# Successive Substitutions in a Nanobody Against a Bacterial Histidine Kinase

The target was a histidine kinase from a Planctomycetaceae bacterium, possibly a single domain of the full protein. Histidine kinases are signalling enzymes that bacteria use to respond to their surroundings. The binder was a nanobody of 118 residues. Every structure and every verdict on binding given here was computed; none was measured in an experiment.

Target sequence: MSENLRFFTSRKHPVWAPIDIAEVVQESLKRVRAYQARRNVHVRCDPLTSVFAYGDQEWITMAVTNLLENAIEHTPSESHYRVTVDVDSRKTRVLVEDQGPGITPGSEYQIFKPFYTTQPGATGLGLANVRRVIEIHGGGIQVANMEHGGALFILKLPRIQAQQAA

Starting nanobody: QVQLQESGGGLVQAGGSLRLSCAGSGRTLSTFVLAWFRQAPGKEREFVSSISWDGSFTVYRDSVKGRFTIARDNAANAVYLQMNSLKPEDTAVYYCAAFDPSTFGLYWGQGTQVTVSS

Computed backbone of the complex, before any changes:
């Protein structure tokens, strides 16, 4: 029986608009609040400054939500994950740091393939969905292990310049 | 809509082999990523193996690597799991899964029981 993901079946194509990534992150944090509580995991998120991208707000919010769910799943109980929004020269970025075991060296590519999971009860589709959504929006996602442990996920979207954000 | 039906399960002695089949209907599976999962009594459902839409990339959980082989046959609209050197810890209900990357649709079969006796 299909467990159908309604995430994209009600919309076959993105509805493109200027979107504020700070609002996306705030909404995604609201969506994961119950899961955070069940796992007794905390978020650290510095005050968010508006940063703009062009895309479908709901699609990108679901992608960020999936990324946060991944961080909550891998962060030990009573510990925290961190969310940061910043810019580099060409991209708006959402950075998510967890306190988990990190990723197996050499698997940086495979963790984004559908069904790739070692977690009981998981389908392994969350990161594949993130990658697909972000690539449709002209962006990318990558992962690295942090020196102090845990993984850092970097979600990148093309910036809207101030003259394009209108 | 996609419907998936597994078959080929049964009782087998340790060291034996089984071949599971999963037939799709309603839509062709030729663009889907296909996978097998399993669930032992009292445990969470766990990933076993997956195969990309064109068959070029396969993934196996470590505990089955070298013993299980996933294959797809798009003309038959089916995916298979050849299970060799079976162990009692392979005892589970095996589920077929199909993921459509274009719509993000995920579909599950009803499961087929595999029991490996020592």
């Amino acid at each position: 029986m299909s467990e159908n993901l309604r995430f994209f079946t009600s919309r076959k194509h993105p509805v493109w608009a200027p979107i504020d990534i700070a609002e996306v992150v705030q909404e995604s944090l609201k969506r994961v609040r119950a899961y955070q509580a069940r796992r007794n995991v905390h978020v650290r998120c510095d005050p968010l400054t508006s940063v703009f991208a062009y895309g479908d707000q709901e699609w990108i919010t679901m992608a960020v939500t999936n990324l946060l769910e991944n961080a909550i799943e891998h962060t030990p109980s009573e510990s925290h994950y961190r969310v940061t929004v910043d810019v580099d020269s060409r991209k708006t970025r959402v950075l998510v740091e967890d306190q988990g075991p990190g990723i197996t060296p050499g698997s940086e590519y495979q963790i984004f393939k559908p069904f790739y999971t070692t977690q009981p009860g998981a389908t392994g589709l969350g990161l594949a969905n993130v990658r697909r959504v972000i690539e449709i929006h002209g962006g990318g996602i990558q992962v690295a292990n942090m020196e102090h442990g845990g993984a850092l996920f970097i979600l990148k979207l093309p910036r809207i310049q101030a003259q394009q954000a209108a | 809509q996609v419907q998936l039906q597994e078959s080929g399960g049964g009782l087998v002695q340790a060291g034996g082999s089984l071949r599971l089949s999963c037939a799709g209907s309603g839509r062709t599976l030729s663009t889907f990523v296909l996978a097998w999962f399993r669930q032992a009594p009292g445990k969470e459902r766990e990933f076993v193996s997956s195969i990309s839409w064109d068959g070029s990339f396969t993934v196996y959980r470590d505990s089955v690597k070298g013993r299980f082989t996933i294959a797809r046959d798009n003309a038959a609209n089916a995916v298979y799991l050849q299970m060799n050197s079976l162990k009692p810890e392979d005892t589970a209900v095996y589920y077929c899964a199909a993921f459509d990357p274009s719509t993000f649709g995920l579909y599950w079969g009803q499961g087929t029981q595999v029991t490996v006796s020592s």

Residues are numbered sequentially along each chain, not by an antibody scheme. The starting design could not be placed reliably on the target, so its contacts were unknown. Each mutant below was built from the best design so far and compared with it.

## 1. Phe99Arg/Phe104Ala

The first mutant changed two aromatic residues in CDR3, the longest of the binder's loops. Phe99 became a long, charged arginine and Phe104 a small alanine. With no trustworthy placement, neither phenylalanine had a known partner. In essence, Phe99Arg/Phe104Ala pushed predicted binding downward, and the starting design was retained. The mutant could not be placed reliably either, so no contact explains the result. The loss of two large hydrophobic side chains may have contributed.

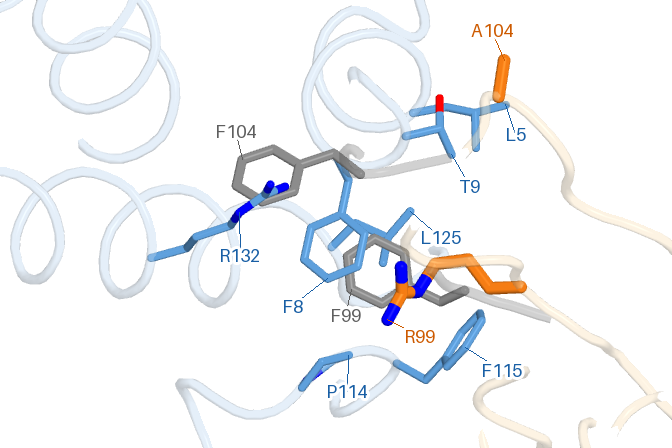
Close-up of Phe99Arg/Phe104Ala, with the old side chains in gray, the new ones in orange and target residues including Phe8, Phe115 and Leu125 in blue. Each close-up shows one of several predicted models, with close polar atoms joined by dashes; only those that persist from model to model count as bonds in the text.

## 2. Phe104Tyr/Tyr107Asp

The second mutant again altered CDR3. Phe104Tyr added a hydroxyl to an aromatic ring, while Tyr107Asp replaced a ring with a short acid. The partners of both original residues were still unknown. Once Phe104Tyr/Tyr107Asp was in the sequence, affinity was predicted to be lower, so neither substitution was kept. The new residues also lacked a dependable position, and the structures offer no explanation.

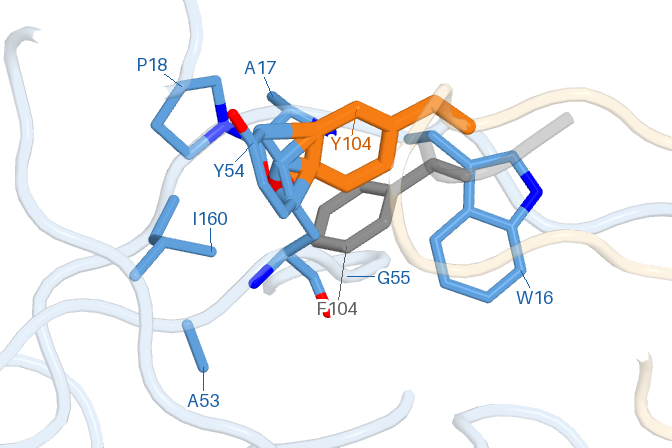
Close-up of Phe104Tyr, with the old binder laid onto the new pose, near target residues Trp16, Tyr54 and Ile160.

## 3. Phe57Asp/Phe104Arg

This mutant exchanged two phenylalanines for charged residues: Phe57 in CDR2 became aspartate, and Phe104 in CDR3 became arginine. Neither had a known contact beforehand. Judged against the best design so far, the mutant's predicted hold on the target was far firmer, and both substitutions were carried forward. The nanobody now had a confident placement. Asp57 lay against the target's Lys113 and formed a salt bridge with it. Arg104 rested on the target's Phe8, although it also sat near the like-charged Arg132. The pairing of opposite charges at Asp57 probably helped, but this mutant alone could not separate the two effects.

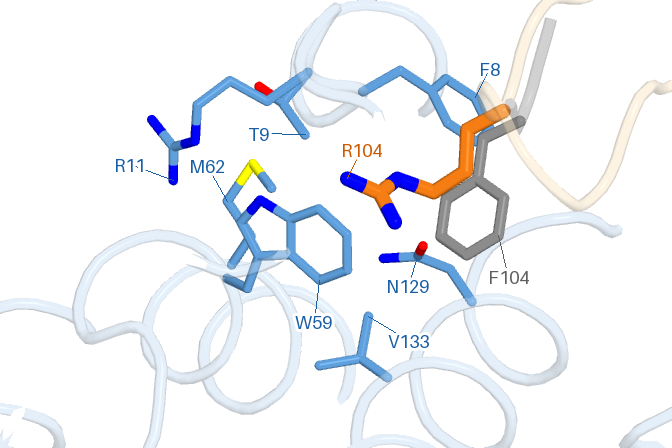
Close-up of Phe104Arg, with target residues Phe8, Thr9, Arg11 and Trp59 among those drawn.

## 4. Ser50Arg

Ser50, in CDR2, was a small residue resting against the target's Phe115. The substitution put a long, positively charged side chain in its place. The binder carrying Ser50Arg was predicted to underperform the best design so far by a wide margin, and serine was restored. Arg50 still touched Phe115, reached Lys113 and hydrogen-bonded to the backbone of Pro114. However, the binder's Phe47 lost its contact with Tyr116, and its Val59 lost Lys113 and Tyr116. A likely reason is that Arg50 brought a positive charge close to the positive Lys113.

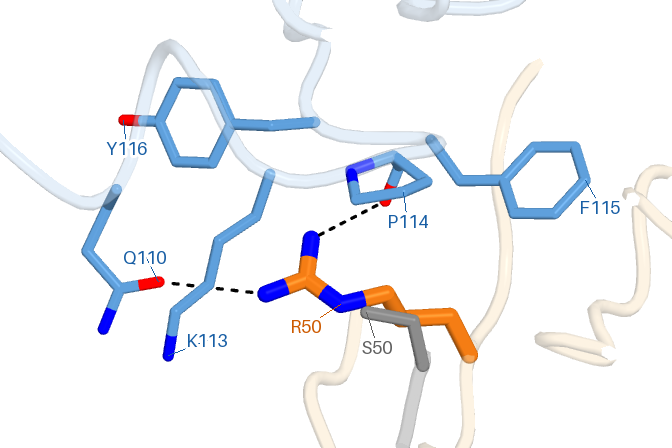
Close-up of Ser50Arg, with target residues Lys113, Pro114, Phe115 and Tyr116 among those drawn.

## 5. Asp57Thr

Asp57, acquired two mutants earlier, held the target's Lys113 through a salt bridge. Threonine is of similar size but carries no charge. With Asp57Thr introduced, the predicted verdict for binding was a large impairment, and aspartate stayed. The reliable placement was lost as well. Because this was the only substitution, it points directly to Asp57 as important in the model, most likely through its negative charge opposite Lys113.

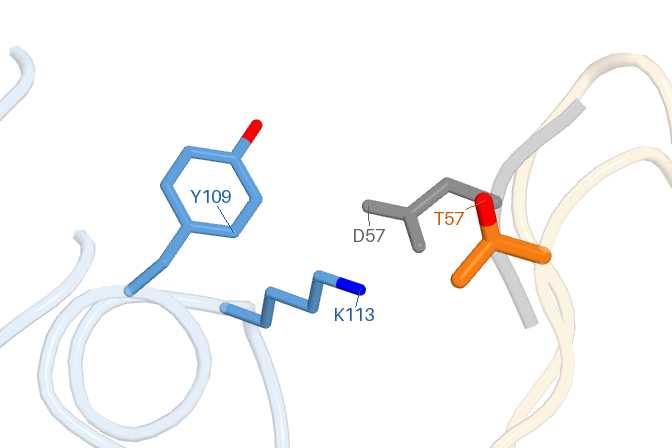
Close-up of Asp57Thr, with target residues Tyr109 and Lys113.

## 6. Ala97Leu

Ala97, at the base of CDR3, lay against the target's Phe115. Leucine kept the position hydrophobic but made it considerably bulkier. On the present reading, Ala97Leu was a heavy loss for predicted binding, and the best design so far was left unchanged. No dependable placement remained. Since both residues are hydrophobic, the extra size is the likelier cause, with too little room beside Phe115.

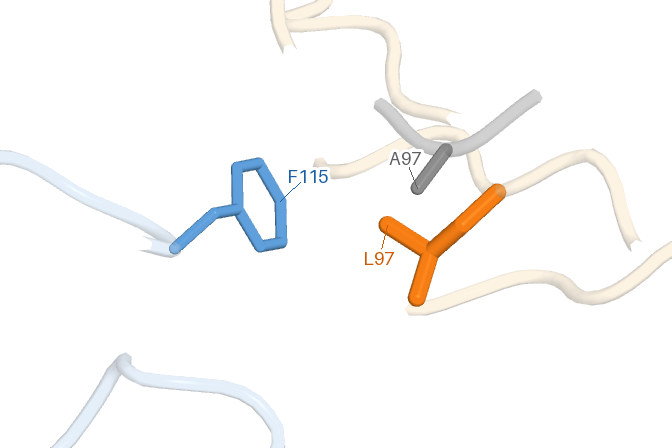
Close-up of Ala97Leu, with target residue Phe115.

## 7. Ala35Ile/Phe99Val/Thr103Lys

Three positions changed together. Ala35, in CDR1, touched the target's Phe115. Phe99 sat among Phe8, Phe115 and Leu125 of the target, and Thr103 made only marginal contact with Thr9. The substitutions enlarged the first residue, shrank the second and gave the third a positive charge. Put simply, Ala35Ile/Phe99Val/Thr103Lys pushed predicted binding sharply downward, and none was adopted. Confidence in the placement disappeared. Crowding at position 35 or lost aromatic contact at position 99 could be responsible, but the combination does not reveal which.

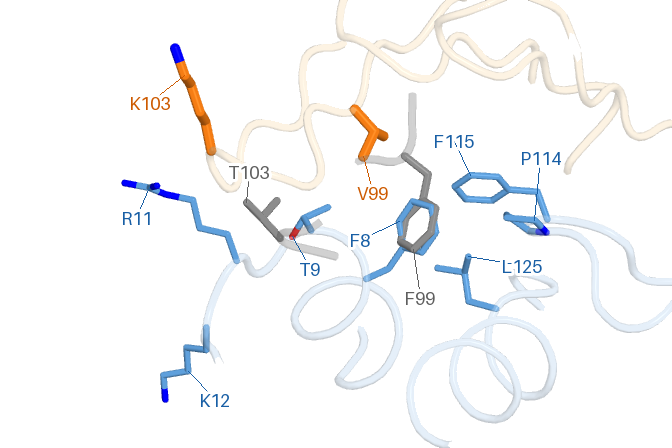
Close-up of Phe99Val/Thr103Lys, with target residues Phe8, Thr9, Phe115 and Leu125 among those drawn.

## 8. Pro101Trp

Pro101, in CDR3, lay against the target's Arg132 and hydrogen-bonded to it through its own backbone. The substitution introduced the largest of the natural side chains. Once Pro101Trp was in the sequence, affinity was predicted to be higher, and tryptophan was carried forward. The backbone hydrogen bond was no longer present, but Trp101 spread over Phe8, Pro114, Ala128, Asn129 and Arg132 of the target. This broader contact from a large aromatic surface probably outweighed the lost bond.

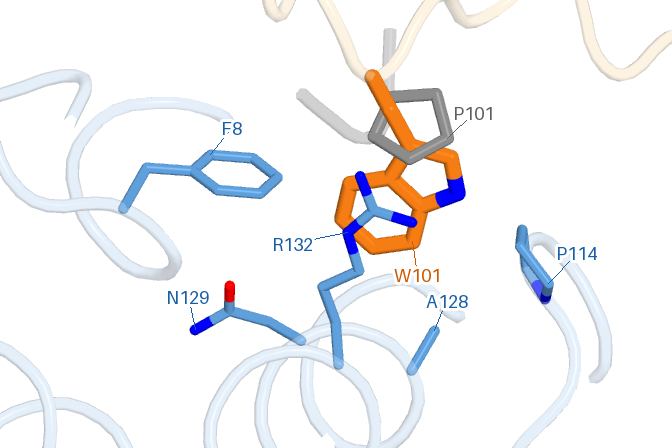
Close-up of Pro101Trp, with target residues Phe8, Pro114, Ala128, Asn129 and Arg132.

## 9. Ala35Tyr

Ala35, the small CDR1 residue against the target's Phe115, was now changed alone, to a large aromatic residue. Judged against the best design so far, the Ala35Tyr mutant's predicted hold on the target was much looser, and alanine was kept. The mutant had no trustworthy placement. Tyrosine was probably too large for this position.

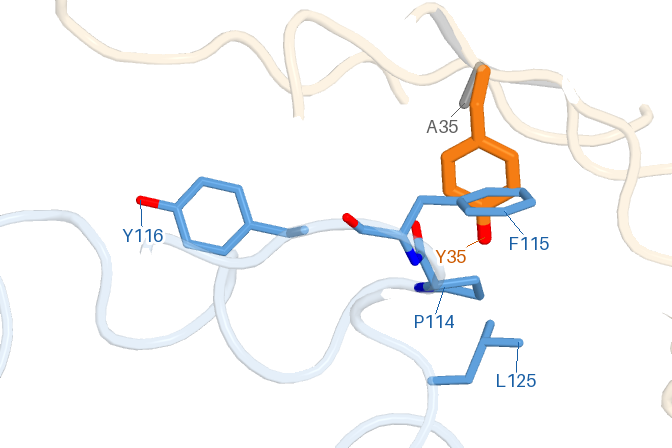
Close-up of Ala35Tyr, with the mutant laid onto the earlier design's pose, near target residues Pro114, Phe115, Tyr116 and Leu125.

## 10. Ala35Val/Phe99His

This mutant paired a modest enlargement of Ala35, which touched Phe115, with a change of Phe99 to the more polar histidine. Phe99 had contacted Phe8, Phe115 and Leu125 of the target. The binder carrying Ala35Val/Phe99His was predicted to fall far short of the best design so far, and both changes were dropped. The model moved the nanobody to a different place on the target. There, Val35 met Tyr54, while His99 touched Pro18, Tyr54 and Ile160 and hydrogen-bonded to Tyr54. The original hydrophobic contacts were evidently not preserved, but the two substitutions cannot be judged separately.

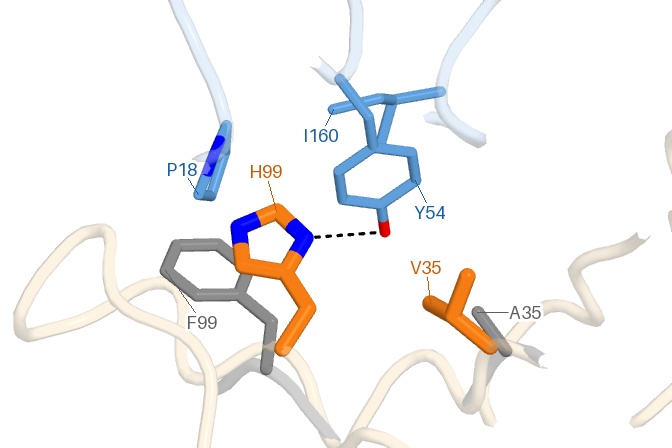
Close-up of Ala35Val/Phe99His, with the old binder laid onto the new pose, near target residues Pro18, Tyr54 and Ile160.

## 11. Val33Leu/Val59Trp/Arg104Trp

Val33 in CDR1 touched the target's Pro114 and Phe115, and Val59 in CDR2 lay against Gln110, Lys113 and Tyr116. Arg104 covered Phe8, and its side chain hydrogen-bonded to the backbone of Thr9 and Arg11. All three became larger or more hydrophobic residues. With the three substitutions introduced, the predicted verdict was a severe impairment, and the previous sequence stood. No reliable contacts remained. Loss of the arginine's hydrogen bonds is one plausible cause; crowding at Val59 is another.

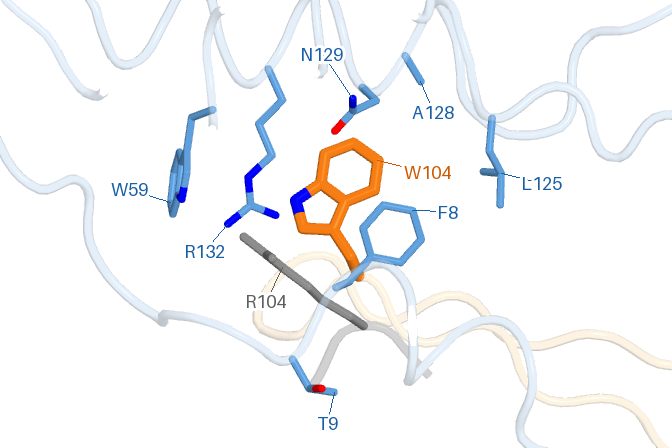
Close-up of Arg104Trp, with target residues Phe8, Thr9, Trp59 and Arg132 among those drawn.

## 12. Asp57Ile/Ser102Asp/Arg104Phe

This mutant removed the charge from Asp57, the partner of the target's Lys113, and from Arg104, which held Phe8 and the backbone of Thr9 and Arg11. It also gave Ser102, in only slight contact with the target's Lys12, a negative charge. On the present reading, the combination was a major loss for predicted binding, and nothing was carried forward. Its placement was not dependable. The missing salt bridge probably mattered, in keeping with the earlier Asp57Thr result, but the share of each substitution is unknown.

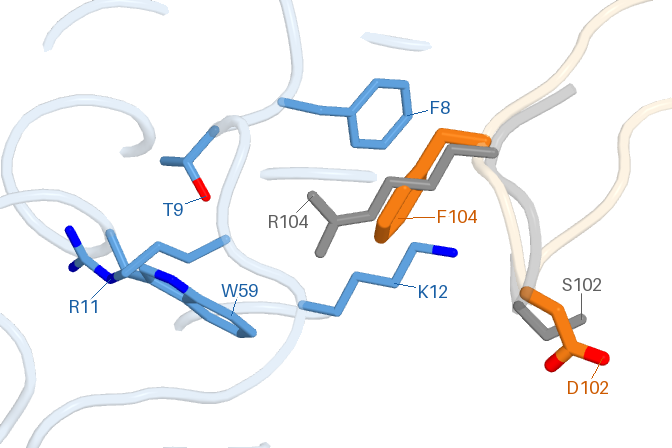
Close-up of Ser102Asp/Arg104Phe, with the mutant laid onto the earlier design's pose, near target residues Phe8, Thr9, Arg11 and Lys12.

## 13. Val33Trp/Ser50Trp/Arg104Trp

Three tryptophans were introduced at once. They replaced Val33, which touched the target's Pro114 and Phe115; Ser50, which grazed the same two residues; and Arg104, with its contact to Phe8 and hydrogen bonds to the backbone of Thr9 and Arg11. In short, Val33Trp/Ser50Trp/Arg104Trp pushed predicted binding far downward, and the original residues were kept. No confident placement survived. So much added bulk may not have fitted, though the effects cannot be divided.

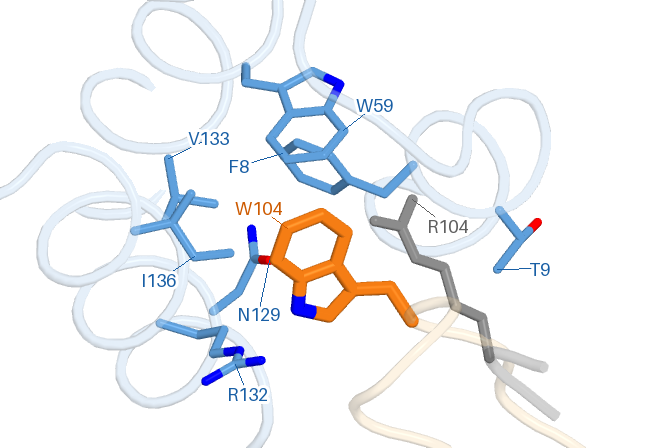
Close-up of Arg104Trp, with target residues Phe8, Thr9, Trp59 and Arg132 among those drawn.

## 14. Ala98Glu

Ala98, in CDR3, made slight contact with the target's Phe115. Glutamate added length and a negative charge. Once Ala98Glu was in the sequence, affinity was predicted to be far lower, and alanine remained. Glu98 still only grazed Phe115. Elsewhere, the binder's Glu44 gained Gly121 and its Phe99 gained Phe7, while Trp101 lost Phe8. These small shifts do not account for so large a drop. A charge beside a hydrophobic ring is unfavourable, but that is only a partial explanation.

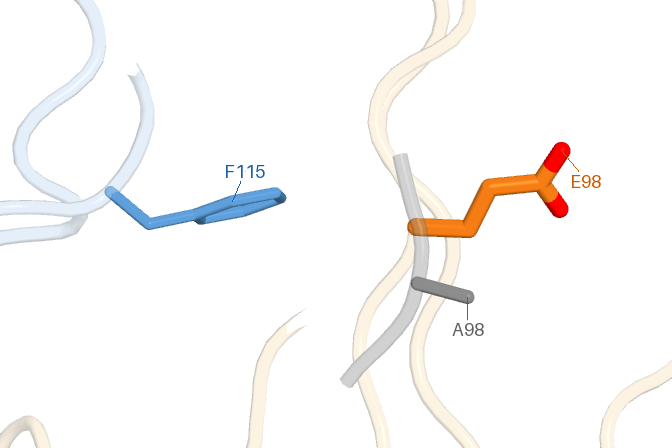
Close-up of Ala98Glu, with target residue Phe115.

## 15. Val33Tyr/Ser102Asp/Gly105Lys

Val33 lay against the target's Pro114 and Phe115, Ser102 was at the edge of Lys12, and Gly105 had no steady contact. The substitutions supplied an aromatic ring, a negative charge and a positive charge, respectively. Judged against the best design so far, this mutant's predicted hold on the target was firmer, and all three were carried forward. Tyr33 kept both of its partners, Asp102 remained near Lys12, and Lys105 came loosely within reach of Ser2, Glu3 and Asn4. Ser50 regained fuller contact with Phe115 and Leu106 gained Thr123, while Trp101 lost Pro114. The added ring and complementary charges may have helped, but no single substitution can be credited.

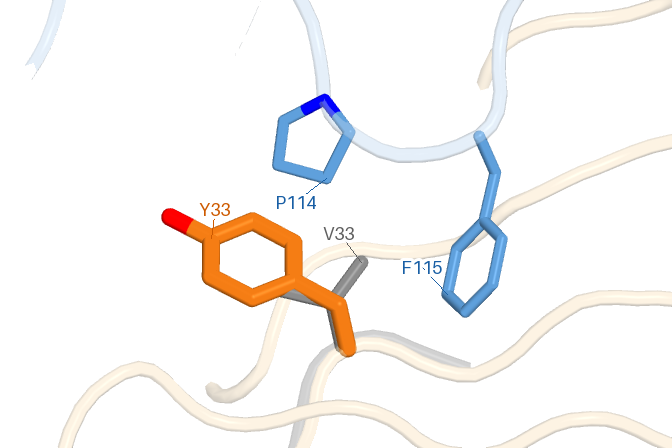
Close-up of Val33Tyr, with target residues Pro114 and Phe115.

## 16. Asp57Glu/Phe99Tyr/Leu106Arg

Asp57 held the target's Lys113, and Phe99 lay among Leu5, Phe8, Phe115 and Leu125. Leu106, also in CDR3, paired backbone to backbone with Glu3 and touched Glu3, Leu5, Phe115, Thr123 and Leu125. The binder carrying the longer acid, the more polar ring and the charged arginine was predicted to perform far worse than the best design so far, which was retained. Glu57 preserved the salt bridge, but Tyr99 lost Leu5 and Phe8. Arg106 hydrogen-bonded to Thr123 yet lost Glu3, Leu5 and Phe115. Weakened hydrophobic contact is the likeliest cause, shared in unknown proportions between positions 99 and 106.

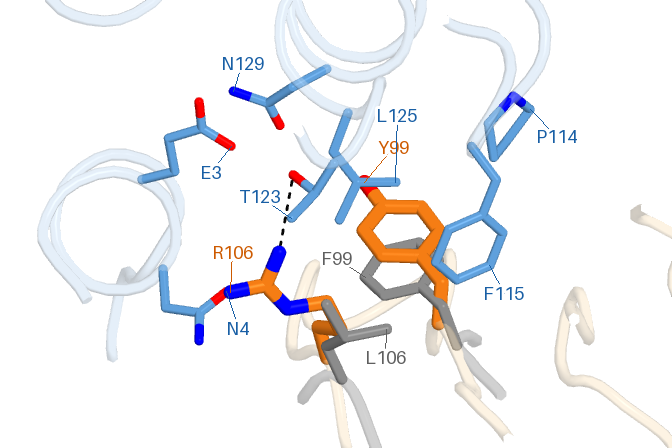
Close-up of Phe99Tyr/Leu106Arg, with target residues Glu3, Phe115, Thr123 and Leu125 among those drawn.

## 17. Ala35Tyr/Arg104Tyr

Ala35 touched the target's Phe115, while Arg104 covered Phe8 and hydrogen-bonded through its side chain to the backbone of Thr9, Ser10 and Arg11. Both became tyrosine. With Ala35Tyr/Arg104Tyr introduced, the predicted verdict for binding was a large impairment, and neither was adopted. The placement again became unreliable. Ala35Tyr had already failed alone, so bulk at position 35 probably contributed; the effect of Arg104Tyr remains unresolved.

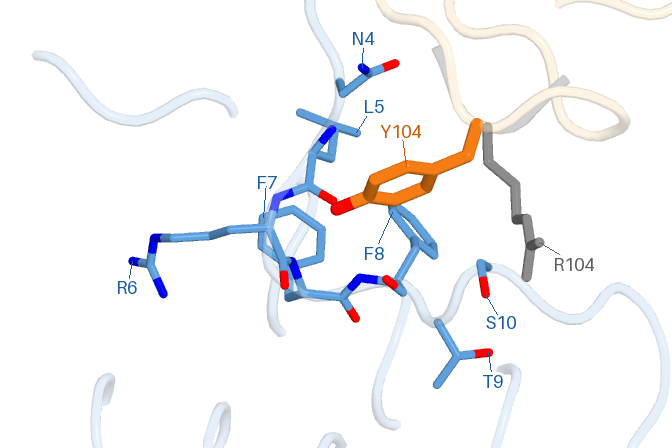
Close-up of Arg104Tyr, with the mutant laid onto the earlier design's pose, near target residues Phe8, Thr9 and Ser10.

## The final design and what the target favors

The best design overall was the one reached with Val33Tyr/Ser102Asp/Gly105Lys, which also carried Phe57Asp, Phe104Arg and Pro101Trp. It was predicted to bind far better than the starting nanobody, with a confident interface.

Final nanobody: QVQLQESGGGLVQAGGSLRLSCAGSGRTLSTFYLAWFRQAPGKEREFVSSISWDGSDTVYRDSVKGRFTIARDNAANAVYLQMNSLKPEDTAVYYCAAFDWDTRKLYWGQGTQVTVSS

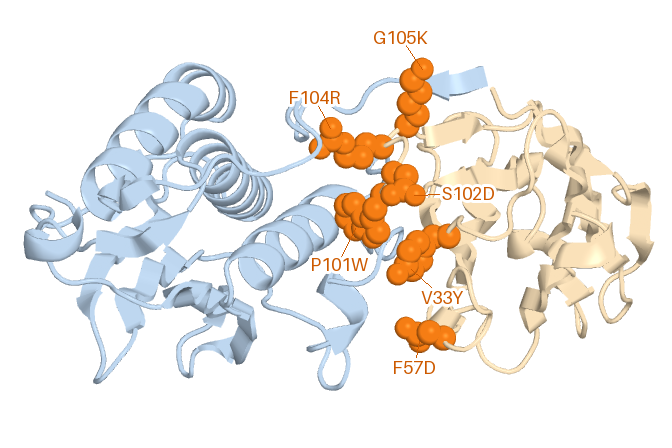
The whole final complex, with the target in pale blue, the binder in pale orange and the side chains that differ from the start as orange spheres.

The predictions favored a binder that surrounds the target's Phe115 with closely fitted, mostly hydrophobic residues. Positions 35 and 97 called for alanine: Ala35Tyr and Ala97Leu each failed alone. Position 50 favored a small, uncharged residue, since Ser50Arg also failed alone. Position 98 did not tolerate glutamate, although the contacts explained this poorly.

Phenylalanine at 99 and leucine at 106 joined Phe115 to Leu5 and Leu125, and Phe99 also reached Phe8. Every replacement tried at these two positions accompanied a loss, but always alongside other substitutions, so the preference is probable rather than proven. Tryptophan at 101 was supported by a single substitution and suited the broad surface formed by Phe8, Ala128, Asn129 and Arg132.

Charge mattered at the edges. Position 57 needed an acid opposite Lys113, and aspartate is the safest choice; glutamate kept the salt bridge but was tested only in a losing combination. Arginine at 104 covered Phe8 and bonded to the backbone of Thr9, Ser10 and Arg11. It arrived together with Asp57, and its replacements were never tested alone, so its own contribution is uncertain. The same caution applies to Tyr33, Asp102 and Lys105, which were gained together.

For this target, the predictions therefore favor keeping small residues small near Phe115, preserving the hydrophobic CDR3 contacts, and placing a negative charge, never a positive one, beside Lys113.